Shaping a minibinder against a LysR family transcriptional regulator

A protein surface that mixes charged and aromatic side chains poses a problem for any partner: covering the rings means pushing away water that the nearby charges need. This site, on a LysR family transcriptional regulator from a Planctomycetaceae bacterium, is such a surface.

The target sequence, which may be one domain of the protein: MTATKSSNMPMTVRPRVKLWLESQEESVLCSGLCSMLRAVEETGSIKHAAKQVDRSYRFVWARIKEAEEALGQTLVETQVGGSGANRSELTDLARDLLREFDDLRSEVYHLVDNVFTKRLNKTLSKHQRPK

The starting design, a helical minibinder of 94 residues: EMTREEARKELKEDLYFLKLVKKELRRLKKSDDENVPADLEEMMEQYAEAKQEILKYFYAYGFSEEDFEEFEKEFEEVEEKMEEVEEYLAEKRQ

Co-folded model of the target and the binder:
């Protein structure tokens, strides 16, 4: 930008991607559900997790049950406490899915940024403002 | 302040929740997991809270019973299924 005539900011364009996992055309895992599952792990309670993500208990419970049905596997288990208090914990599957989904998202974002930036820079170079 | 349109949207989500509870109760009736009694107890508590909130919205925003006849059907069906699961669990312990 050696010949910029004004203080206008140069155009900055970055790609964004929404990622989710599907099974048989049903969404199983998305960033929203990941946040809910992390909140369950952090708080030990679906009720407190719902408060943490600013959603109703029923909303969070429903999203977890939908995902469990689509997977055919449990993601959250109720543990009967010796003190009479129930706790909600993630299953090993849920923890593995969170980790693998985060890794997948990182790889996809990196790839998209690299590929798009190269292509956009090529396009912008072709259309640089003439003198 | 919640508008009548916003309340209607919340009630649609509540209806979906009731249908999921009913589906989960059918699953619990077929399950031998040791967690089933605890899962049922938690779900009964949440159902009771949801029912009270639904009825509160129903009266607070002036929805007619005809508008929400489906809710009454779902309440009855869920409660019947809860009784069936309780009976199933009692029979398995014997």

All structures and binding outcomes described here are computed predictions, not measurements. Each round makes substitutions in the best design so far and is judged against it.

Round 1 applies R27K+D39L to the starting design, and the result ranks higher. The start has no reliably modelled position on the target, whereas this variant settles with L39, in its second helix, against target T78. Binder K27 makes no consistent contact at this stage. Replacing a carboxylate with leucine plausibly makes the threonine easier to cover, but neither substitution is tested alone. Both are carried forward.

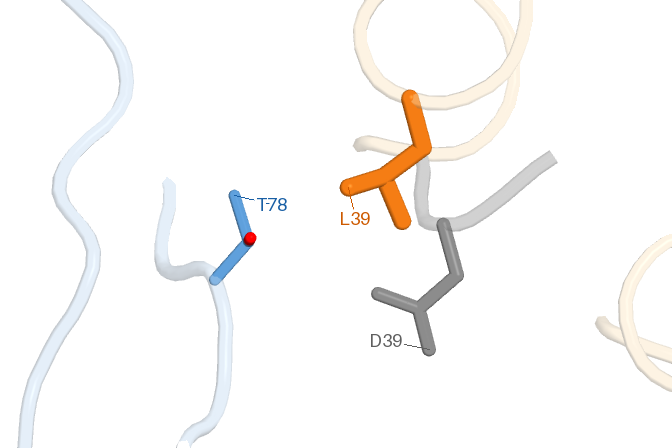
D39L beside target T78, with the old side chain in gray, the new one in orange and the target in blue. Throughout, dashed lines are the polar contacts of just the one model drawn; only those that persist from model to model count as bonds in the text.

Round 2 tries Y16F+N35K+Q46G+E53L, which is predicted to be severely damaging. Beforehand, binder Y16 touches target A62, N35 hydrogen-bonds to the backbone of target T78, Q46 rests on target Y57, and E53 forms a salt bridge with target R58. Afterwards, no dependable complex emerges. Leucine cannot keep that salt bridge and glycine tends to loosen a helix, so there are several possible causes.

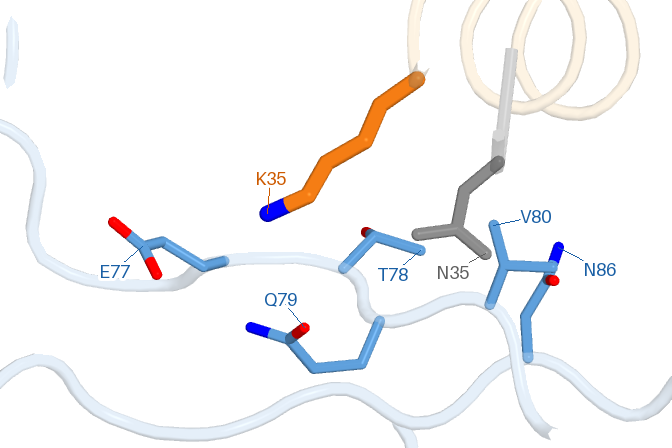
N35K with target E77, T78, Q79, V80 and N86.

In round 3, Y16F+F17M+L20M+L39S ranks far lower. Binder Y16, F17 and L20 form a patch on the first helix that covers target R58, W61 and A62, while L39 meets target T78. The variant can no longer be placed with confidence. Reshaping the patch while making position 39 polar may disturb too much nonpolar contact at once.

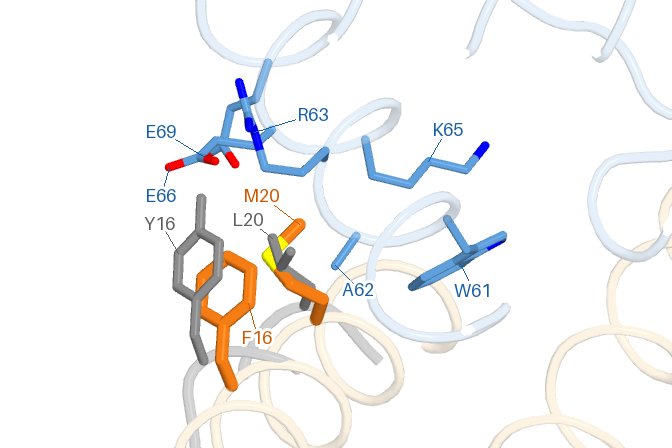
L20M and Y16F with target W61, A62, R63, K65, E66 and E69.

Round 4 makes the single substitution E13I, which underperforms in silico. Binder E13 lies against target F59 and pairs with target R63, and with isoleucine the binding arrangement becomes uncertain. Isoleucine could in principle cover the ring, but it cannot answer an arginine's charge, which suggests that the acid matters here.

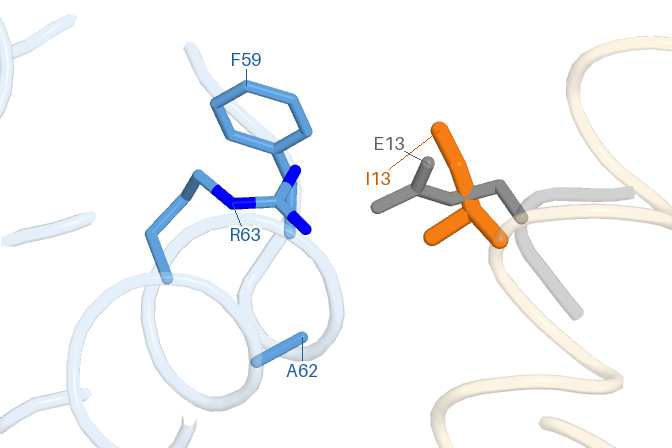
E13I with target F59, A62 and R63.

Round 5 introduces F17M+M43Q, a pair predicted to be very harmful. Binder F17 sits against target R58 and W61, M43 has no lasting contact, and the variant finds no convincing position. A flat ring suits both arginine and tryptophan, so its loss is a reasonable suspect, although a polar glutamine at 43 could also unsettle the binder.

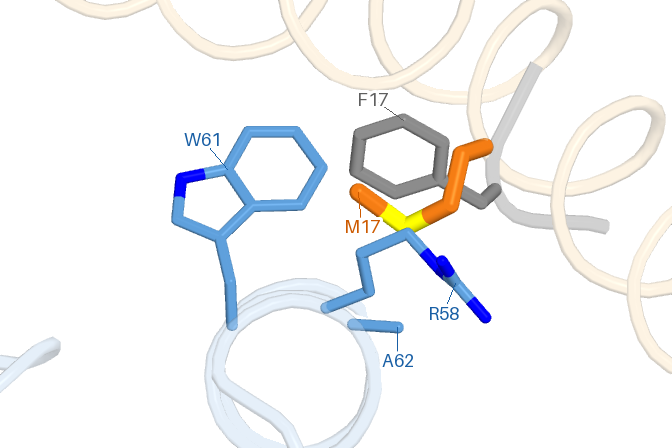
F17M with target R58, W61 and A62.

With E13D+E34K+E42F+Q46E, round 6 underperforms by a wide margin in silico. Before the change, binder E42 and Q46 both lean on target Y57, E34 grazes target V80, and E13 reaches target R63. Aspartate keeps the charge at 13 but shortens its reach, and phenylalanine adds bulk beside the tyrosine. With no trustworthy model of the new complex, these possibilities cannot be separated.

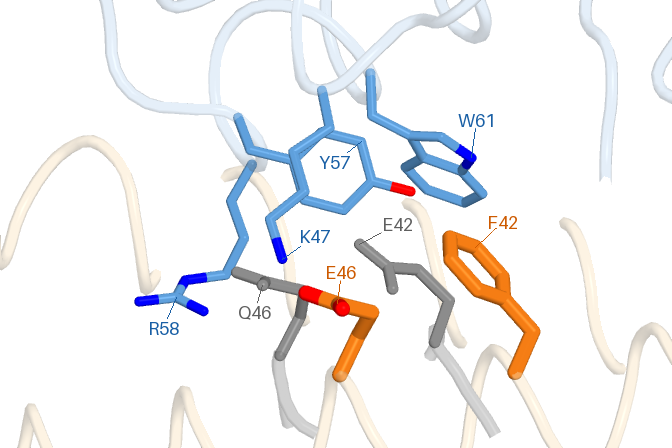
Q46E and E42F with target K47, Y57, R58 and W61.

Round 7 tests L20V, and the design ranks far higher. Binder L20 touches target W61 and A62; valine keeps both and adds target K65. Its neighbours adjust too: E13 now forms a salt bridge with target R55, and Y16 gains contact with target F59 and a hydrogen bond to the backbone of target A62. A side chain one carbon smaller apparently lets the first helix seat better along its length. L20V is kept.

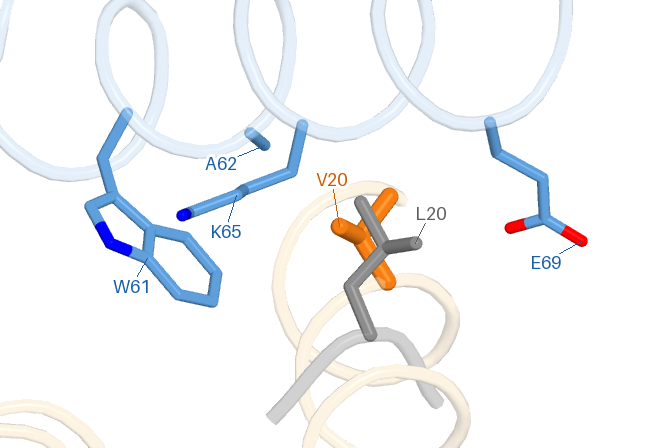
L20V with target W61, A62, K65 and E69.

Round 8 changes the same position with V20E, which is predicted to be highly damaging. The glutamate still touches target A62, but gives up target W61 and K65 and lies close to the like charge of target E66. Binder Y16 loses its backbone hydrogen bond, and a new salt bridge from binder E24 to target K65 does not compensate. Taken together, leucine, valine and glutamate suggest that this spot favors a compact, uncharged side chain.

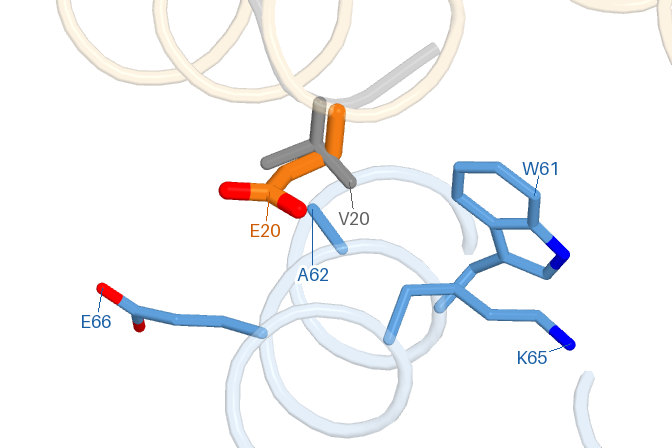
V20E with target W61, A62, K65 and E66.

In round 9, E13A+V21Y ranks lower. Alanine at 13 still touches target F59 but cannot pair with target R55, while tyrosine at 21 meets target W61 as valine did. Binder F17 and Q46 gain some contact, yet E49 loses its salt bridge to target R58. The lost charge pairs probably outweigh the added packing, in keeping with round 4, though the bulky tyrosine may share the blame.

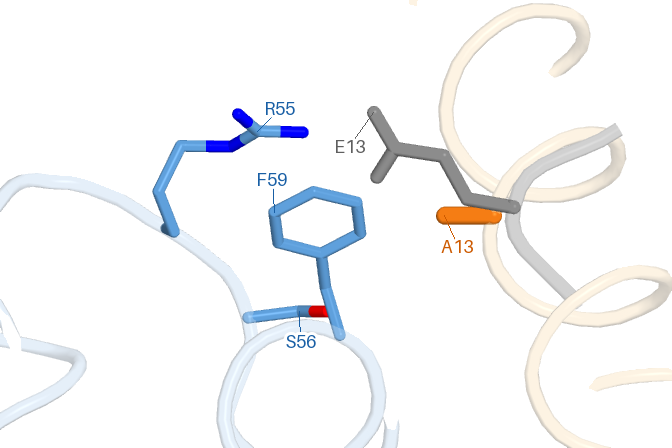
E13A with target R55, S56 and F59.

Round 10 brings R8M+Y16F+Q46M+E91R, a set predicted to be advantageous. Methionine at 46 keeps glutamine's contacts with target Y57 and R58 and extends to target W61, as might be expected of a flexible nonpolar chain among rings. Binder F16 gives up tyrosine's hydrogen bonds but still covers target F59, A62, R63 and E66. Elsewhere, F17 gains target A62 and V20 slips off target W61, while binder positions 8 and 91 stay out of contact.

Q46M is an appealing explanation, but it is not isolated. Y16F also appeared in two much lower-ranked sets, a reminder that a group's result says little about each member. All four substitutions join the best design so far.

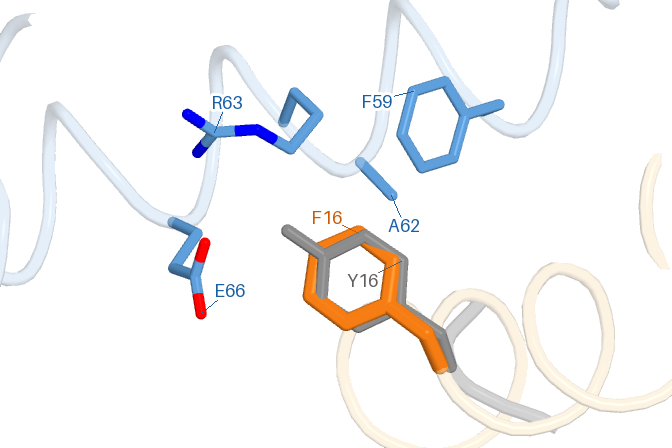
Y16F with target F59, A62, R63 and E66.

Round 11 tries M46L, which underperforms in silico. Leucine touches the same target residues, Y57, R58 and W61, but binder E42 loses its hydrogen bond to target N86. Both side chains are nonpolar and similar in size, so shape is the likely difference: branched leucine may fit less easily than unbranched methionine.

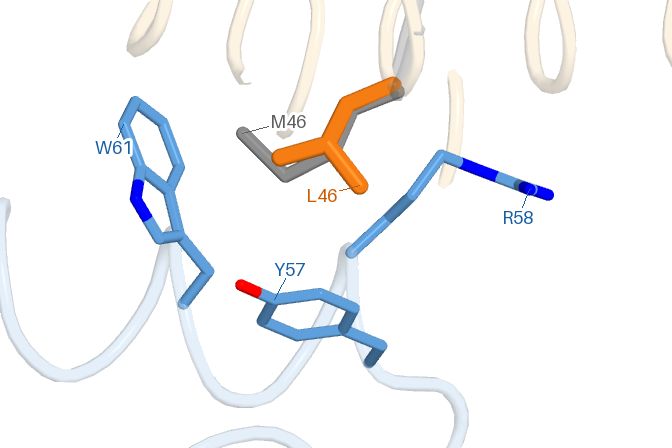
M46L with target Y57, R58 and W61.

Round 12 combines E42D+M43Q+M46E+A50S and is predicted to be harmful. The shorter D42 loses the hydrogen bonds to target Y57 and N86. Binder E46 gains salt bridges with target K47 and R58 but leaves target W61, while Q43 and S50 retain their positions' contacts with target W61 and R58, respectively. New charge pairs seemingly fail to repay the lost hydrogen bonds and nonpolar cover.

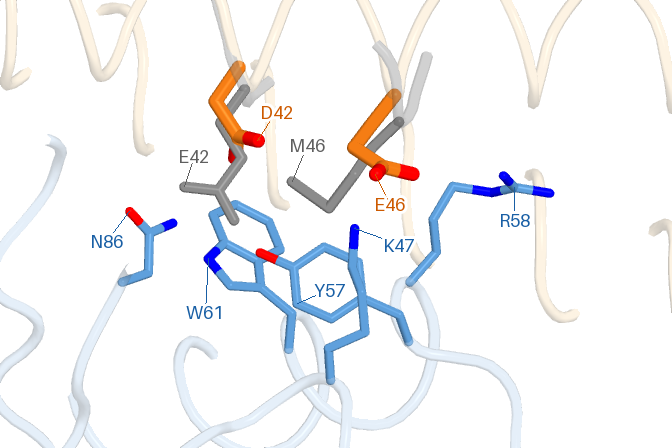
M46E and E42D with target K47, Y57, R58, W61 and N86.

In round 13, M43I is predicted to be tolerated, with essentially no change in rank. Isoleucine lies against target W61 as methionine does. Binder V20 regains that tryptophan, while N35 parts from target V80. Either nonpolar side chain appears adequate at 43, and the best design so far keeps methionine.

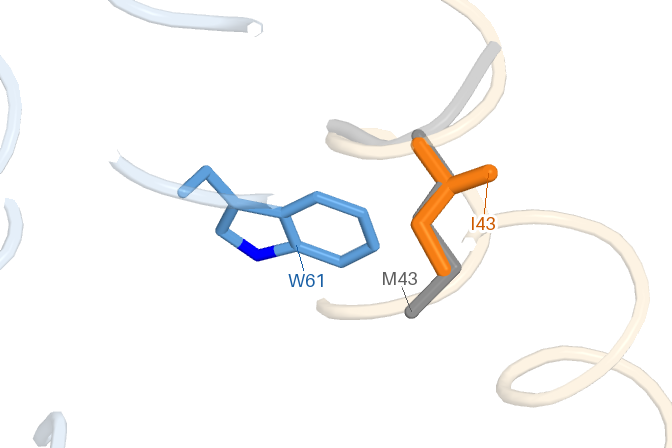
M43I with target W61.

Round 14 applies E13L+D14Q+A38Q+M46L, and the variant ranks far lower. Binder L13 still touches target F59 but drops the salt bridge to target R55, and Q14 reduces a salt bridge with target R58 to a hydrogen bond. Binder Q38 gains a hydrogen bond to target N86 as E42 loses its own. M46L is already unfavorable alone, and removing two acids that face arginines probably deepens the loss.

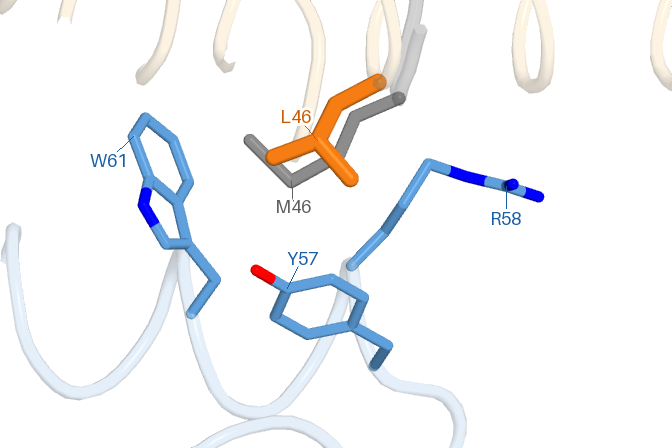
M46L with target Y57, R58 and W61.

Round 15 tests E10N+E42T+M43I+A60N, which is predicted to be harmless but no improvement. Binder positions 10 and 60 do not engage the target, and I43 behaves as in round 13. Threonine at 42 only brushes target Y57 and N86, where glutamate made hydrogen bonds. Those bonds therefore look dispensable in this setting, which cautions against blaming earlier losses on them alone. The set is not adopted.

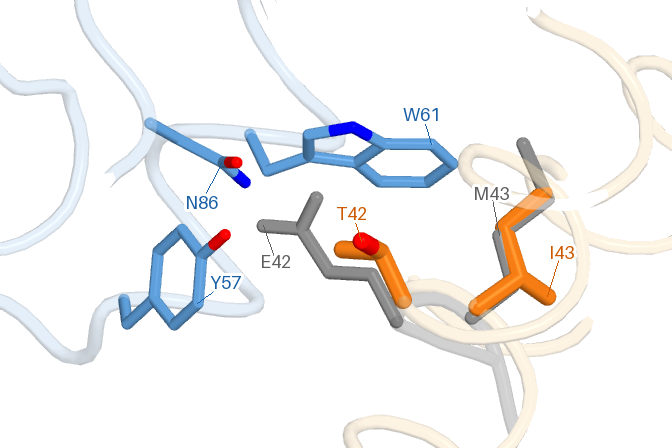
E42T and M43I with target Y57, W61 and N86.

With E1S, round 16 ranks about level. Neither residue at the binder's tip has a persistent target partner. The hydrogen bond from binder E42 to target N86 disappears again, for no evident reason and at no apparent cost. The best design so far is unchanged.

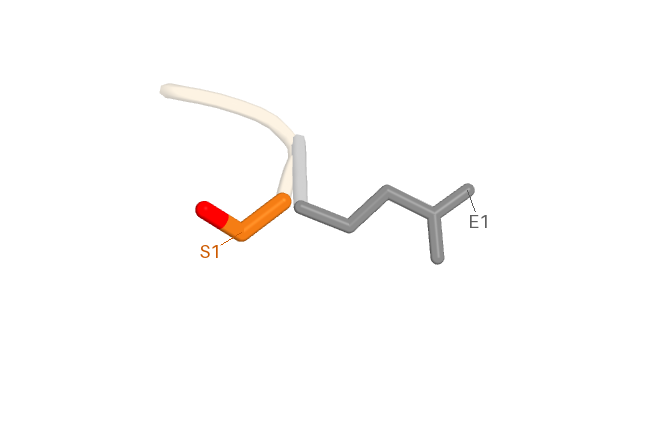
E1S, with no target residue near enough to be drawn.

Round 17 makes the substitutions M46L+F63I and underperforms in silico. Binder L46 keeps the contacts with target Y57, R58 and W61, and binder position 63, in a loop, stays out of the interface. The contacts do not explain the drop, but it agrees with round 11.

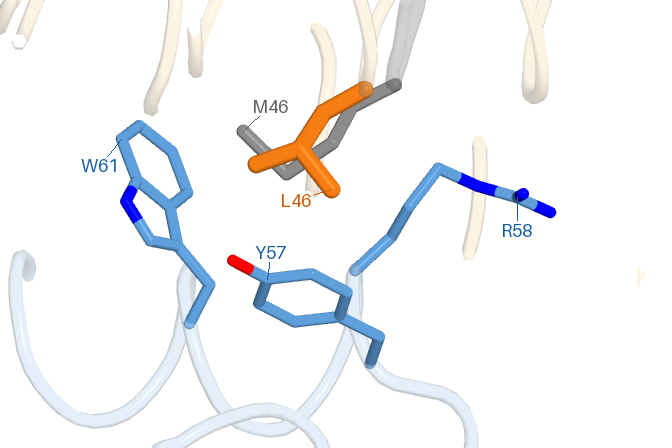
M46L with target Y57, R58 and W61.

Round 18 introduces K27I+E42L+M46E+E53Y, a combination predicted to be strongly damaging. Two salt bridges vanish, from binder K27 to target E69 and from binder E53 to target R58. Leucine at 42 cannot make glutamate's hydrogen bonds, and E46 touches only target Y57, without the charge pairs it found in round 12. The large drop plausibly reflects losses accumulating on both helices.

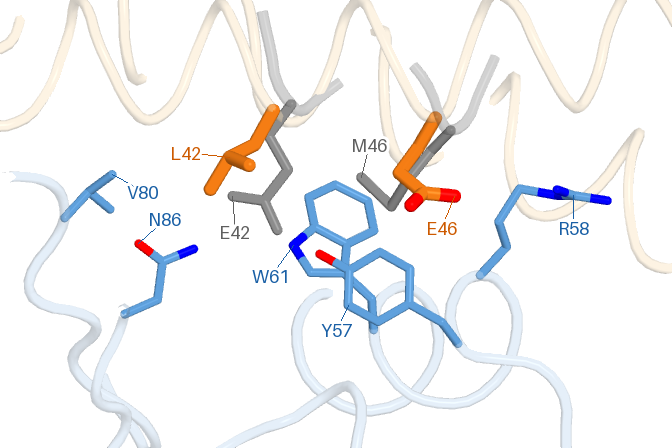
M46E and E42L with target Y57, R58, W61, V80 and N86.

The best design overall comes from round 10 and carries R8M+Y16F+L20V+R27K+D39L+Q46M+E91R. It ranks far higher than the start, and its interface is predicted with confidence.

Its sequence: EMTREEAMKELKEDLFFLKVVKKELRKLKKSDDENVPALLEEMMEMYAEAKQEILKYFYAYGFSEEDFEEFEKEFEEVEEKMEEVEEYLARKRQ

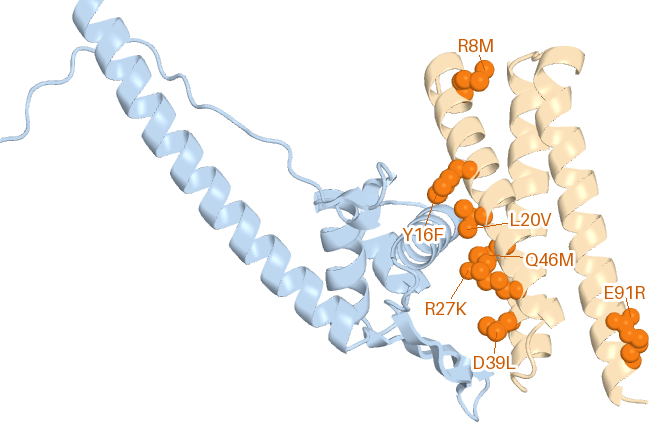
The whole final complex, with the target in pale blue, the binder in pale orange and side chains that differ from the start as orange spheres.

For this target, the predictions favor two binder helices that present a nonpolar centre edged with complementary charges. On the first helix, F16 and F17 cover the area around target F59, W61 and A62, supported by V21 and a compact V20, the clearest single gain. On the second, flexible M46 spans target Y57, R58 and W61, while position 43 accepts methionine or isoleucine. Around this centre, binder E13 pairs with target R55, binder D14, E49 and E53 surround target R58, and binder K27 meets target E69. Of these charges, only E13 is tested alone. The hydrogen bonds of binder E42 appear more negotiable.

The predictions argue against leucine or glutamate at binder position 20, leucine at 46, and a nonpolar residue at 13. Less directly, since the evidence comes from combined substitutions, they discourage glutamate at 46, losing the ring at 17, and removing the acids that face target R58.